# Editing a minibinder against a DUF1801 domain-containing protein

The target is a DUF1801 domain-containing protein from Actinomycetes.

Target sequence: MTHHVGSPEVEAYLAALPAPHRETMKAVRATLRGLLPDAQEGISYGAPALLLNGRPVAGYAAFAKHLTYLPHSGSVLAGLAGDLTAYRFSKGSLRFAVDQPLPADLVARLVDARLVELGMSAVSDPGGPGPAPAPSAPAPPGCPPTA

Starting binder sequence: QAEAREIIRDFQQELQNEYREHLARFRRAIKSGAGGREELEEFLKAFEEKADELADRYRREFSEFNHEEYQAFFYEVIFLREELWDVLEDIEDQ

Predicted complex (target, then binder):
Amino acid sequence: MTHHVGSPEVEAYLAALPAPHRETMKAVRATLRGLLPDAQEGISYGAPALLLNGRPVAGYAAFAKHLTYLPHSGSVLAGLAGDLTAYRFSKGSLRFAVDQPLPADLVARLVDARLVELGMSAVSDPGGPGPAPAPSAPAPPGCPPTA
Amino acid sequence: QAEAREIIRDFQQELQNEYREHLARFRRAIKSGAGGREELEEFLKAFEEKADELADRYRREFSEFNHEEYQAFFYEVIFLREELWDVLEDIEDQ
């Protein structure tokens, strides 16, 4: 089985959440793991994230009254604004209700937009580490991706 | 390098001072029923503008560097903003 192993730190993060936050986040996590079967899970900047080749592709975080999807990009959410009319978002965070997981097809579009931005596919390439274009850090919140 | 670290540190101190003072004022106003939603939204806008300004300056001066300190600071800014949005949601739930 090539499925990635769940991170103990992510499991601990989710276990600490109250209802209904925990169940809703588990649903978003399950969607992300299905979309990114080769990604490693970890904690990036204090919140769960899925990483391909050391680059965060998607993350999520919980707050008292809302949940957030973290695209790790200053541009992904703006580029999908027509699909996000039912949601509040900023350049670096997409809010959703504590009891309503983001729809799986929306999560897929968010992930795909980030992968395009990174020049990656959803499945890790086993061929050596080709340095892609300029090194990419996650885009700072509120910033466009670097060229 | 050391210059990027210094710029980020100065900005962190400025934001933390503004955040702490303004958040305390907003929470007091909300608790007393004196309003504060419009002020909180203006604070969030100013917070985002300063974060954008720092990000633009960072890109101009240090585009070839990726500093973990810079990234950690920007995610701290995101999470402070989301906490302030929780306060705003509490006003709307009343």
């Amino acid at each position: 089985m090539t499925h990635h192993v769940g991170s103990p730190e992510v499991e601990a993060y989710l276990a600490a959440l109250p209802a209904p936050h925990r169940e809703t986040m588990k649903a978003v996590r399950a969607t992300l793991r299905g979309l990114l079967p080769d990604a490693q899970e970890g904690i990036s900047y204090g919140a769960p994230a899925l990483l391909l080749n050391g680059r965060p592709v998607a993350g999520y975080a919980a707050f008292a009254k809302h949940l957030t999807y973290l695209p790790h990009s200053g541009s992904v959410l703006a580029g999908l604004a027509g699909d996000l009319t039912a949601y509040r978002f900023s350049k670096g965070s997409l809010r959703f209700a504590v009891d309503q997981p983001l729809p799986a097809d929306l999560v897929a579009r968010l992930v795909d937009a980030r992968l395009v931005e990174l020049g990656m596919s959803a499945v890790s390439d086993p061929g050596g580490p080709g340095p892609a274009p300029a090194p990419s850090a996650p885009a700072p919140p509120g910033c466009p991706p670097t060229a | 390098q050391a210059e990027a670290r210094e710029i980020i540190r100065d900005f962190q101190q400025e934001l933390q001072n503004e955040y702490r003072e303004h958040l305390a004022r907003f929470r007091r106003a909300i608790k007393s029923g004196a309003g504060g939603r419009e002020e909180l939204e203006e604070f969030l806008k100013a917070f985002e503008e300063k974060a954008d300004e720092l990000a633009d300056r960072y890109r101009r001066e240090f585009s070839e560097f990726n500093h973990e300190e810079y990234q950690a600071f920007f995610y701290e800014v995101i999470f402070l903003r989301e906490e302030l949005w929780d306060v705003l949601e509490d006003i709307e739930d009343q």

All structures and binding outcomes here are computed predictions rather than measurements.

## Variant 1: R37D and E76P

Is the predicted effect of R37D with E76P on affinity positive, negative, or null?

Result: Negative. Binder Arg37, in helix 2, sits near the like-charged target Arg88, so an aspartate looks helpful. Binder Glu76 has no lasting target contact, but proline there may distort helix 3, which carries the interface. The variant cannot be placed reliably, so the cause is uncertain. The starting design remains the running best.

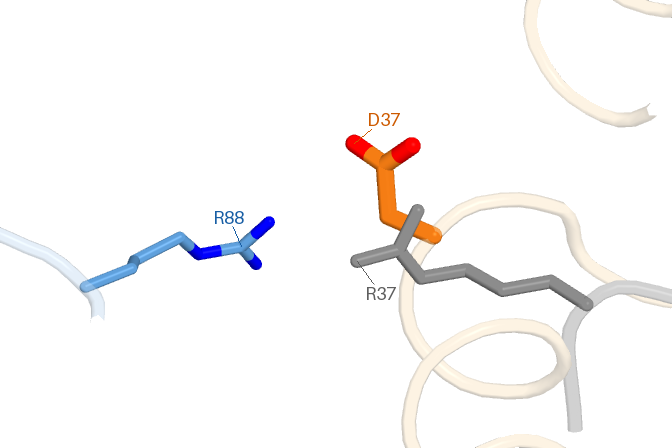
R37D near target Arg88, overlaid on the earlier pose, with the old side chain gray, the new one orange and target residues blue. Each close-up shows one of several predicted models, with close polar atoms joined by dashes; the text counts only contacts that most of the models share.

## Variant 2: R37N and E82A

How does R37N with E82A look for binding?

Result: Poor; predicted binding deteriorates. Binder Glu82, in helix 3, rests against target Phe63 and Thr68, hydrogen-bonds to His66 and Ser93, and forms a salt bridge with Arg95. Alanine cannot make those polar links, and no clear binding mode emerges. That loss plausibly outweighs any relief from neutralising binder Arg37. Neither edit is kept.

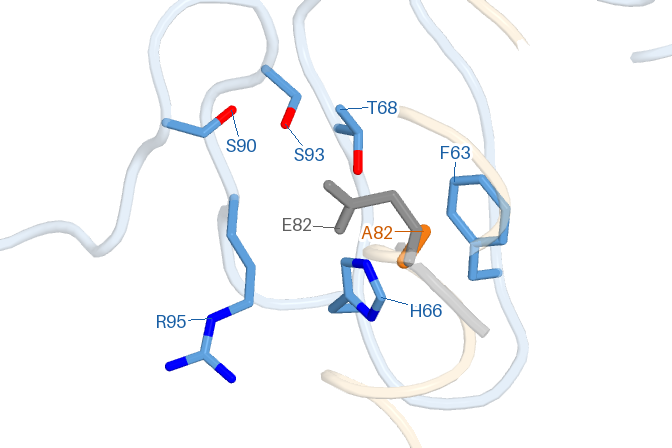
E82A among target Phe63, His66, Thr68, Ser93 and Arg95.

## Variant 3: D86F

How is the computed thermodynamic favourability of binding affected by D86F?

Result: It goes down. Binder Asp86, late in helix 3, hydrogen-bonds to a target loop through His66 and the backbone of Ala64 and Lys65. Phenylalanine offers bulk without hydrogen-bond acceptors, which probably explains why the binder's placement becomes uncertain. Asp86 stays.

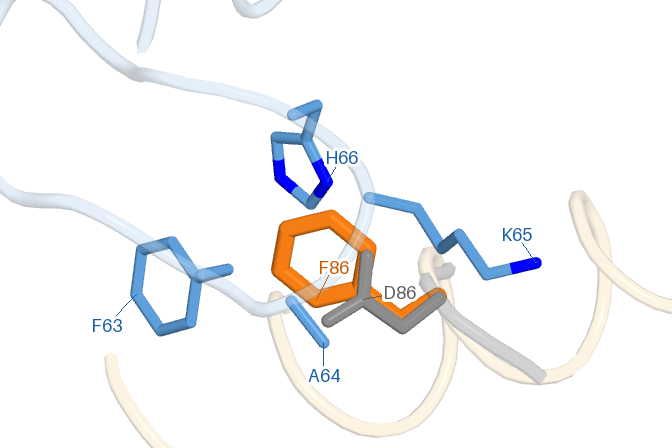
D86F overlaid on the earlier pose, beside target Phe63, Ala64, Lys65 and His66.

## Variant 4: F74I and W85Q

Is F74I with W85Q expected to enhance or reduce affinity?

Result: It is expected to reduce it. In helix 3, binder Phe74 leans on target Pro141, while binder Trp85 lies against target Arg88 and Arg95. A broad aromatic ring suits arginine neighbours, and glutamine may be a poor substitute. With paired edits and no dependable complex, however, the blame cannot be divided. Both are dropped.

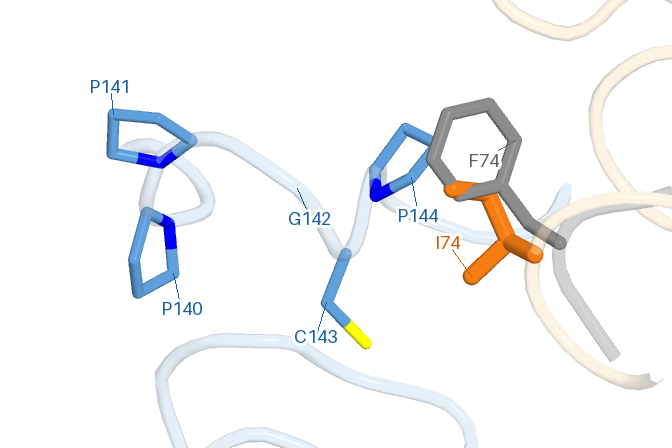
F74I beside the target stretch from Pro140 to Pro144.

## Variant 5: V77I

Is the V77I variant worth pursuing for binding?

Result: Not for binding, which is predicted to stay about the same. Neither valine nor the larger isoleucine keeps in touch with the target from this helix 3 position. The binder shifts, and its Glu82 loses the salt bridge to target Arg95 with no evident net cost. The running best is unchanged.

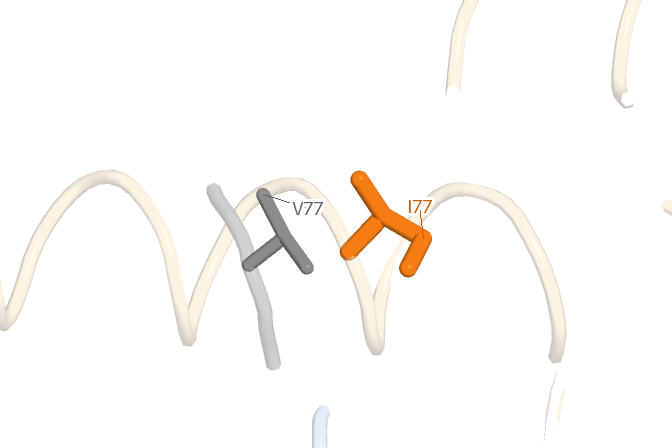
V77I, with no target residue near enough to be drawn.

## Variant 6: Y70M, I78D, W85Q and D90E

Is the modelled effect of Y70M, I78D, W85Q and D90E on affinity positive, negative, or null?

Result: Negative. Before these helix 3 edits, binder Tyr70 contacts target Pro140, binder Ile78 grazes target Gly92 and Ser93, and binder Asp90 pairs with target Lys65. The new contacts cannot be trusted. D90E preserves the charge, so likelier causes include placing an acid at position 78 and losing the Trp85 ring, as in variant 4. None is retained.

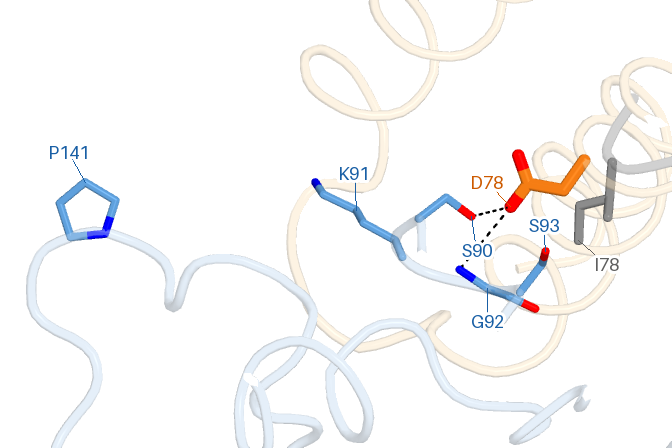
I78D near target Ser90, Lys91, Gly92, Ser93 and Pro141.

## Variant 7: D86R

How does D86R look for binding?

Result: Poor; modelled binding weakens. Arginine replaces the binder's short hydrogen-bond acceptor with a long, positive donor beside target Lys65, and no convincing arrangement is found. As with phenylalanine, the likely problem is losing aspartate's fit to the loop, here perhaps compounded by repulsion. The edit is discarded.

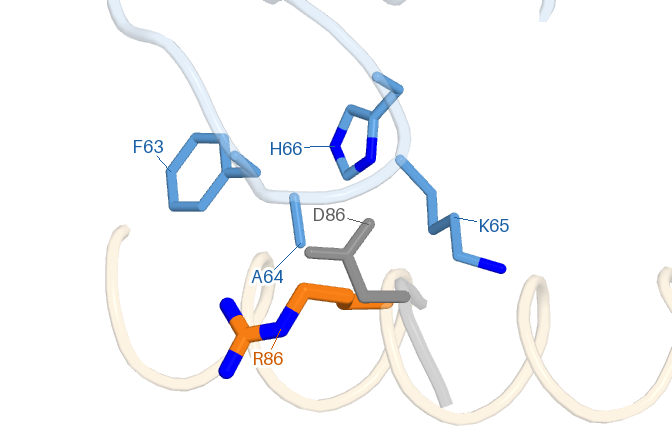
D86R superimposed on the earlier pose, with target Phe63, Ala64, Lys65 and His66.

## Variant 8: F74N and R81K

How do F74N and R81K affect the predicted thermodynamic favourability of binding?

Result: It goes up. Binder Asn74 gives up phenylalanine's contact with target Pro141. Binder Arg81, also in helix 3, hydrogen-bonds to target Ser90 but sits near the positive target Arg95; lysine only brushes Ser90. The binder repositions, and its Glu68 gains a hydrogen bond to target Tyr45. Reduced repulsion or better seating may explain the gain, though neither edit is tested alone. This becomes the running best.

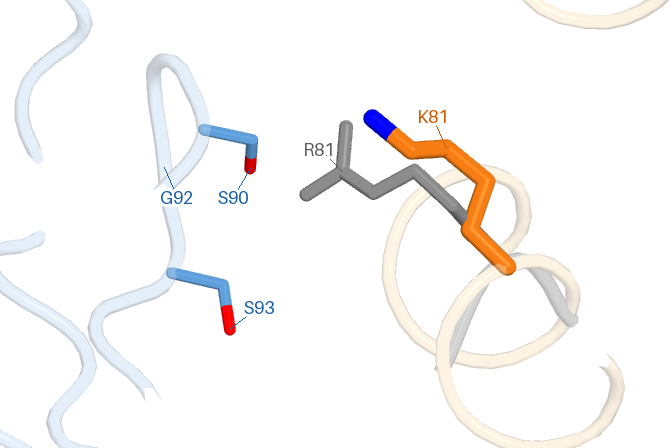
R81K beside target Ser90, Gly92 and Ser93.

## Variant 9: E68R and D86M

Is E68R with D86M expected to be affinity-enhancing or affinity-reducing?

Result: Expected to be strongly reducing. E68R replaces the helix 3 glutamate that now bonds to target Tyr45. At binder position 86, methionine cannot reproduce aspartate's hydrogen bonds to target Ala64, Lys65 and His66. The complex is poorly defined, but the earlier single edits suggest that losing Asp86 contributes. Neither edit goes forward.

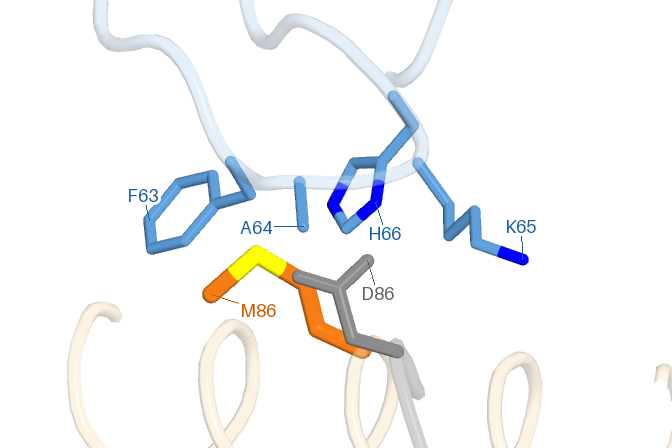
D86M laid over the earlier pose, next to target Phe63, Ala64, Lys65 and His66.

## Variant 10: D86Q and E89W

Is the variant with D86Q and E89W worth pursuing for binding?

Result: No, it is predicted to bind far worse. Glutamine can hydrogen-bond, but it is neutral and longer than aspartate, so it may fit the target loop badly. One helical turn along, binder Glu89 touches target Lys65 and forms a salt bridge with Arg95, which tryptophan cannot supply. No reliable placement shows which change matters more.

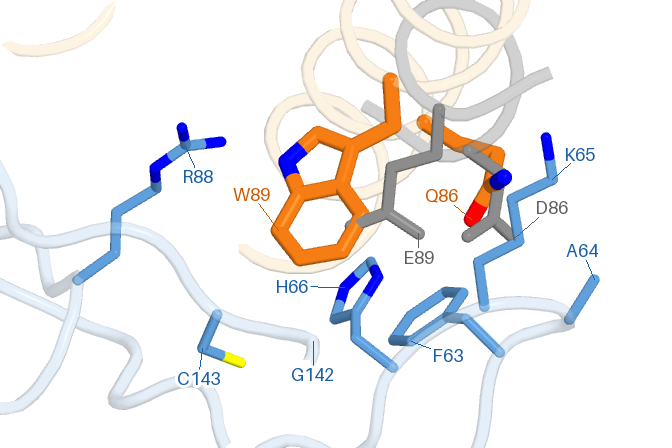
D86Q and E89W with target Phe63, Ala64, Lys65, His66 and Arg88.

## Variant 11: Q71N, Y75L, E82A and D90S

Is the computed effect of Q71N, Y75L, E82A and D90S on affinity positive, negative, or null?

Result: Strongly negative. Binder Gln71 and Tyr75 both rest on target Tyr45, and Tyr75 also contacts and hydrogen-bonds to target His72. Binder Glu82 and Asp90 pair with target Arg95 and Lys65, respectively. Shrinking them all probably removes support along helix 3, although the resulting geometry is uncertain. The running best stands.

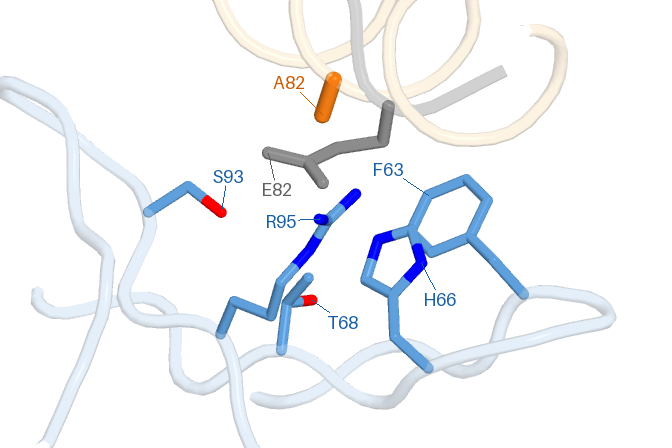
E82A overlaid on the earlier pose, among target Phe63, His66, Thr68, Ser93 and Arg95.

## Variant 12: E82W

How does E82W look for binding?

Result: Very poor; predicted binding deteriorates sharply. This edit isolates binder Glu82, whose carboxylate links target His66, Ser93 and Arg95. With tryptophan, the binder finds no well-defined position. Together with the alanine variants, this suggests that the site needs glutamate's charge and reach. Glu82 stays.

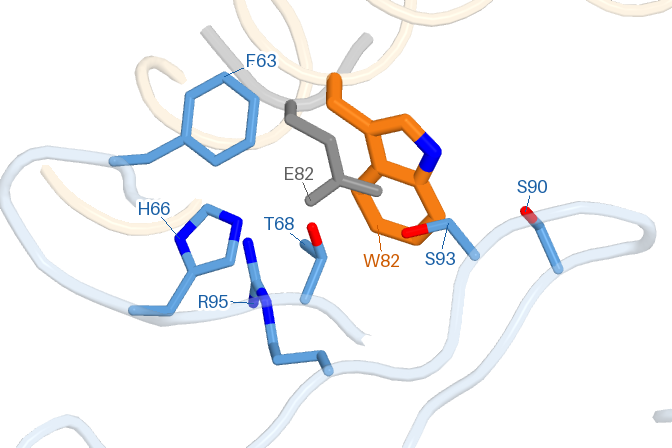
E82W superimposed on the earlier pose, with target Phe63, His66, Ser93 and Arg95.

## Variant 13: Y75N and E89Y

How is the modelled thermodynamic favourability of binding affected by Y75N and E89Y?

Result: It falls steeply. Asparagine lacks the ring that binder Tyr75 sets against target Tyr45 and His72, while tyrosine lacks the charge that binder Glu89 offers target Arg95. Either loss could matter, and the modelled complex is too uncertain to separate them. Both edits are dropped.

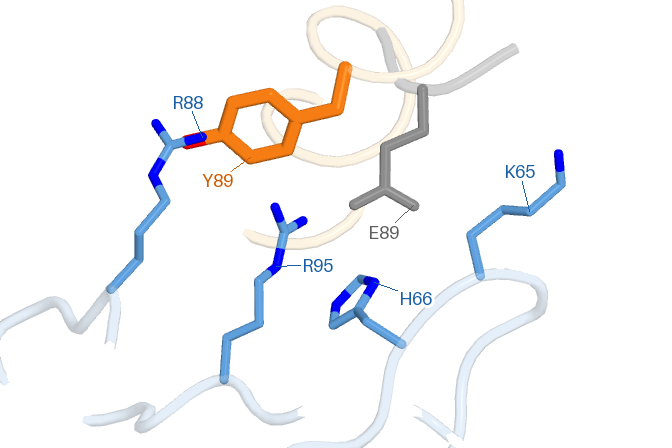
E89Y laid over the earlier pose, near target Lys65, His66, Arg88 and Arg95.

## Variant 14: Q71M

Is Q71M expected to enhance or reduce affinity?

Result: It is expected to enhance it. Binder Gln71 lies against target Tyr45; methionine keeps that contact and also reaches target Pro140 as the binder shifts. A flexible, nonpolar side chain plausibly suits these rings better than an amide does. Q71M joins F74N and R81K in the running best.

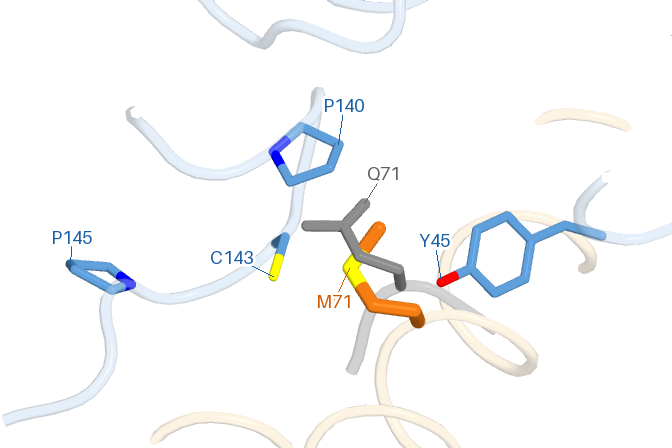
Q71M with target Tyr45, Pro140, Cys143 and Pro145.

## Variant 15: E76P and F79L

Is the variant with E76P and F79L worth pursuing for binding?

Result: No, its computed binding is much weaker. Binder Phe79 nestles against target Ala61, Phe63 and Leu70, a hydrophobic patch that leucine only skims. Binder position 76 still has no stable contact, but proline may disturb the helix. The binder moves, losing salt bridges from its Glu41 and Glu48 to target Arg88 and Arg95, and the hydrogen bond from its Glu68 to target Tyr45. Either edit could be responsible, and neither is kept.

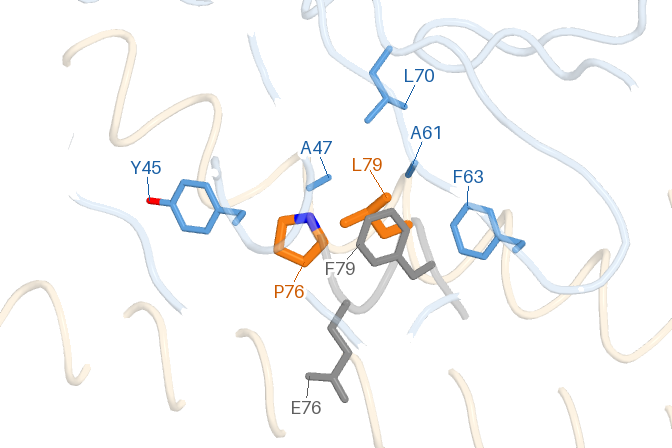
F79L and E76P with target Tyr45, Ala47, Ala61, Phe63 and Leu70.

## Variant 16: S32K, L44S, K45R and A72N

Is the predicted effect of S32K, L44S, K45R and A72N on affinity positive, negative, or null?

Result: Strongly positive. Binder positions 32, in helix 1, and 45, in helix 2, have no persistent target contact before or after. Binder Ser44 newly grazes target Arg95, and binder Asn72 touches target Tyr45 as lightly as alanine does. Elsewhere, binder Glu82 gains a hydrogen bond to target Ser90, and binder Trp85 meets target His66. The edited residues' own contacts do not explain so large a gain, which may be indirect. All four edits enter the running best.

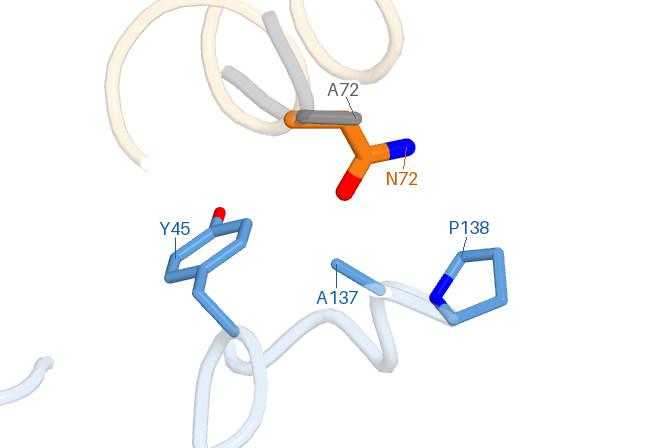
A72N near target Tyr45, Ala137 and Pro138, with the old binder overlaid on the new pose.

## The overall best design

Variant 16 is the overall best, predicted to bind far better than the start. It carries S32K, L44S, K45R, Q71M, A72N, F74N and R81K.

Final sequence: QAEAREIIRDFQQELQNEYREHLARFRRAIKKGAGGREELEEFSRAFEEKADELADRYRREFSEFNHEEYMNFNYEVIFLKEELWDVLEDIEDQ

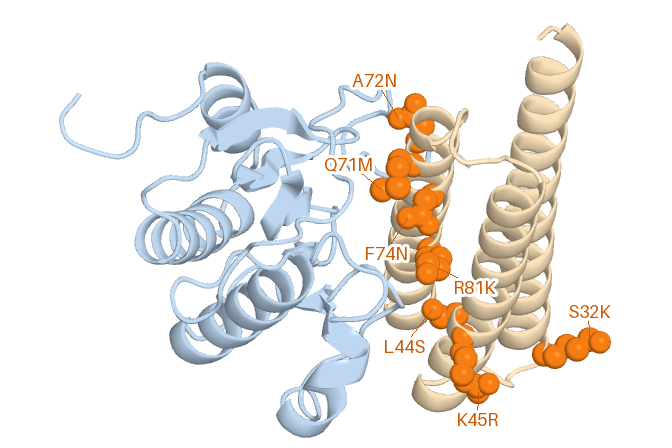
The whole final complex, with the target pale blue, the binder pale orange and side chains that differ from the start as orange spheres.

## What this target wants from a binder

The predictions favor a helix 3 that combines acidic anchors with nonpolar packing. Single edits give the clearest support to binder Glu82, which engages target His66, Ser90 and Arg95, and binder Asp86, which grips the target loop from Ala64 to His66. They also favor methionine over glutamine at binder position 71, against target Tyr45.

The favored design keeps its aromatic contacts: binder Tyr75 on target Tyr45 and His72, binder Phe79 on target Phe63 and Leu70, and binder Trp85 on target His66, Arg88 and Arg95. These rings are only replaced alongside other edits, so their individual value is inferred. Around them, binder Glu41, Glu48 and Asp90 complement target Arg88, Arg95 and Lys65, respectively.

The predictions argue against replacing the acids at binder positions 82 and 86 and, more tentatively, against shrinking those aromatic side chains, putting proline in helix 3, or holding positive charge close to target Arg95.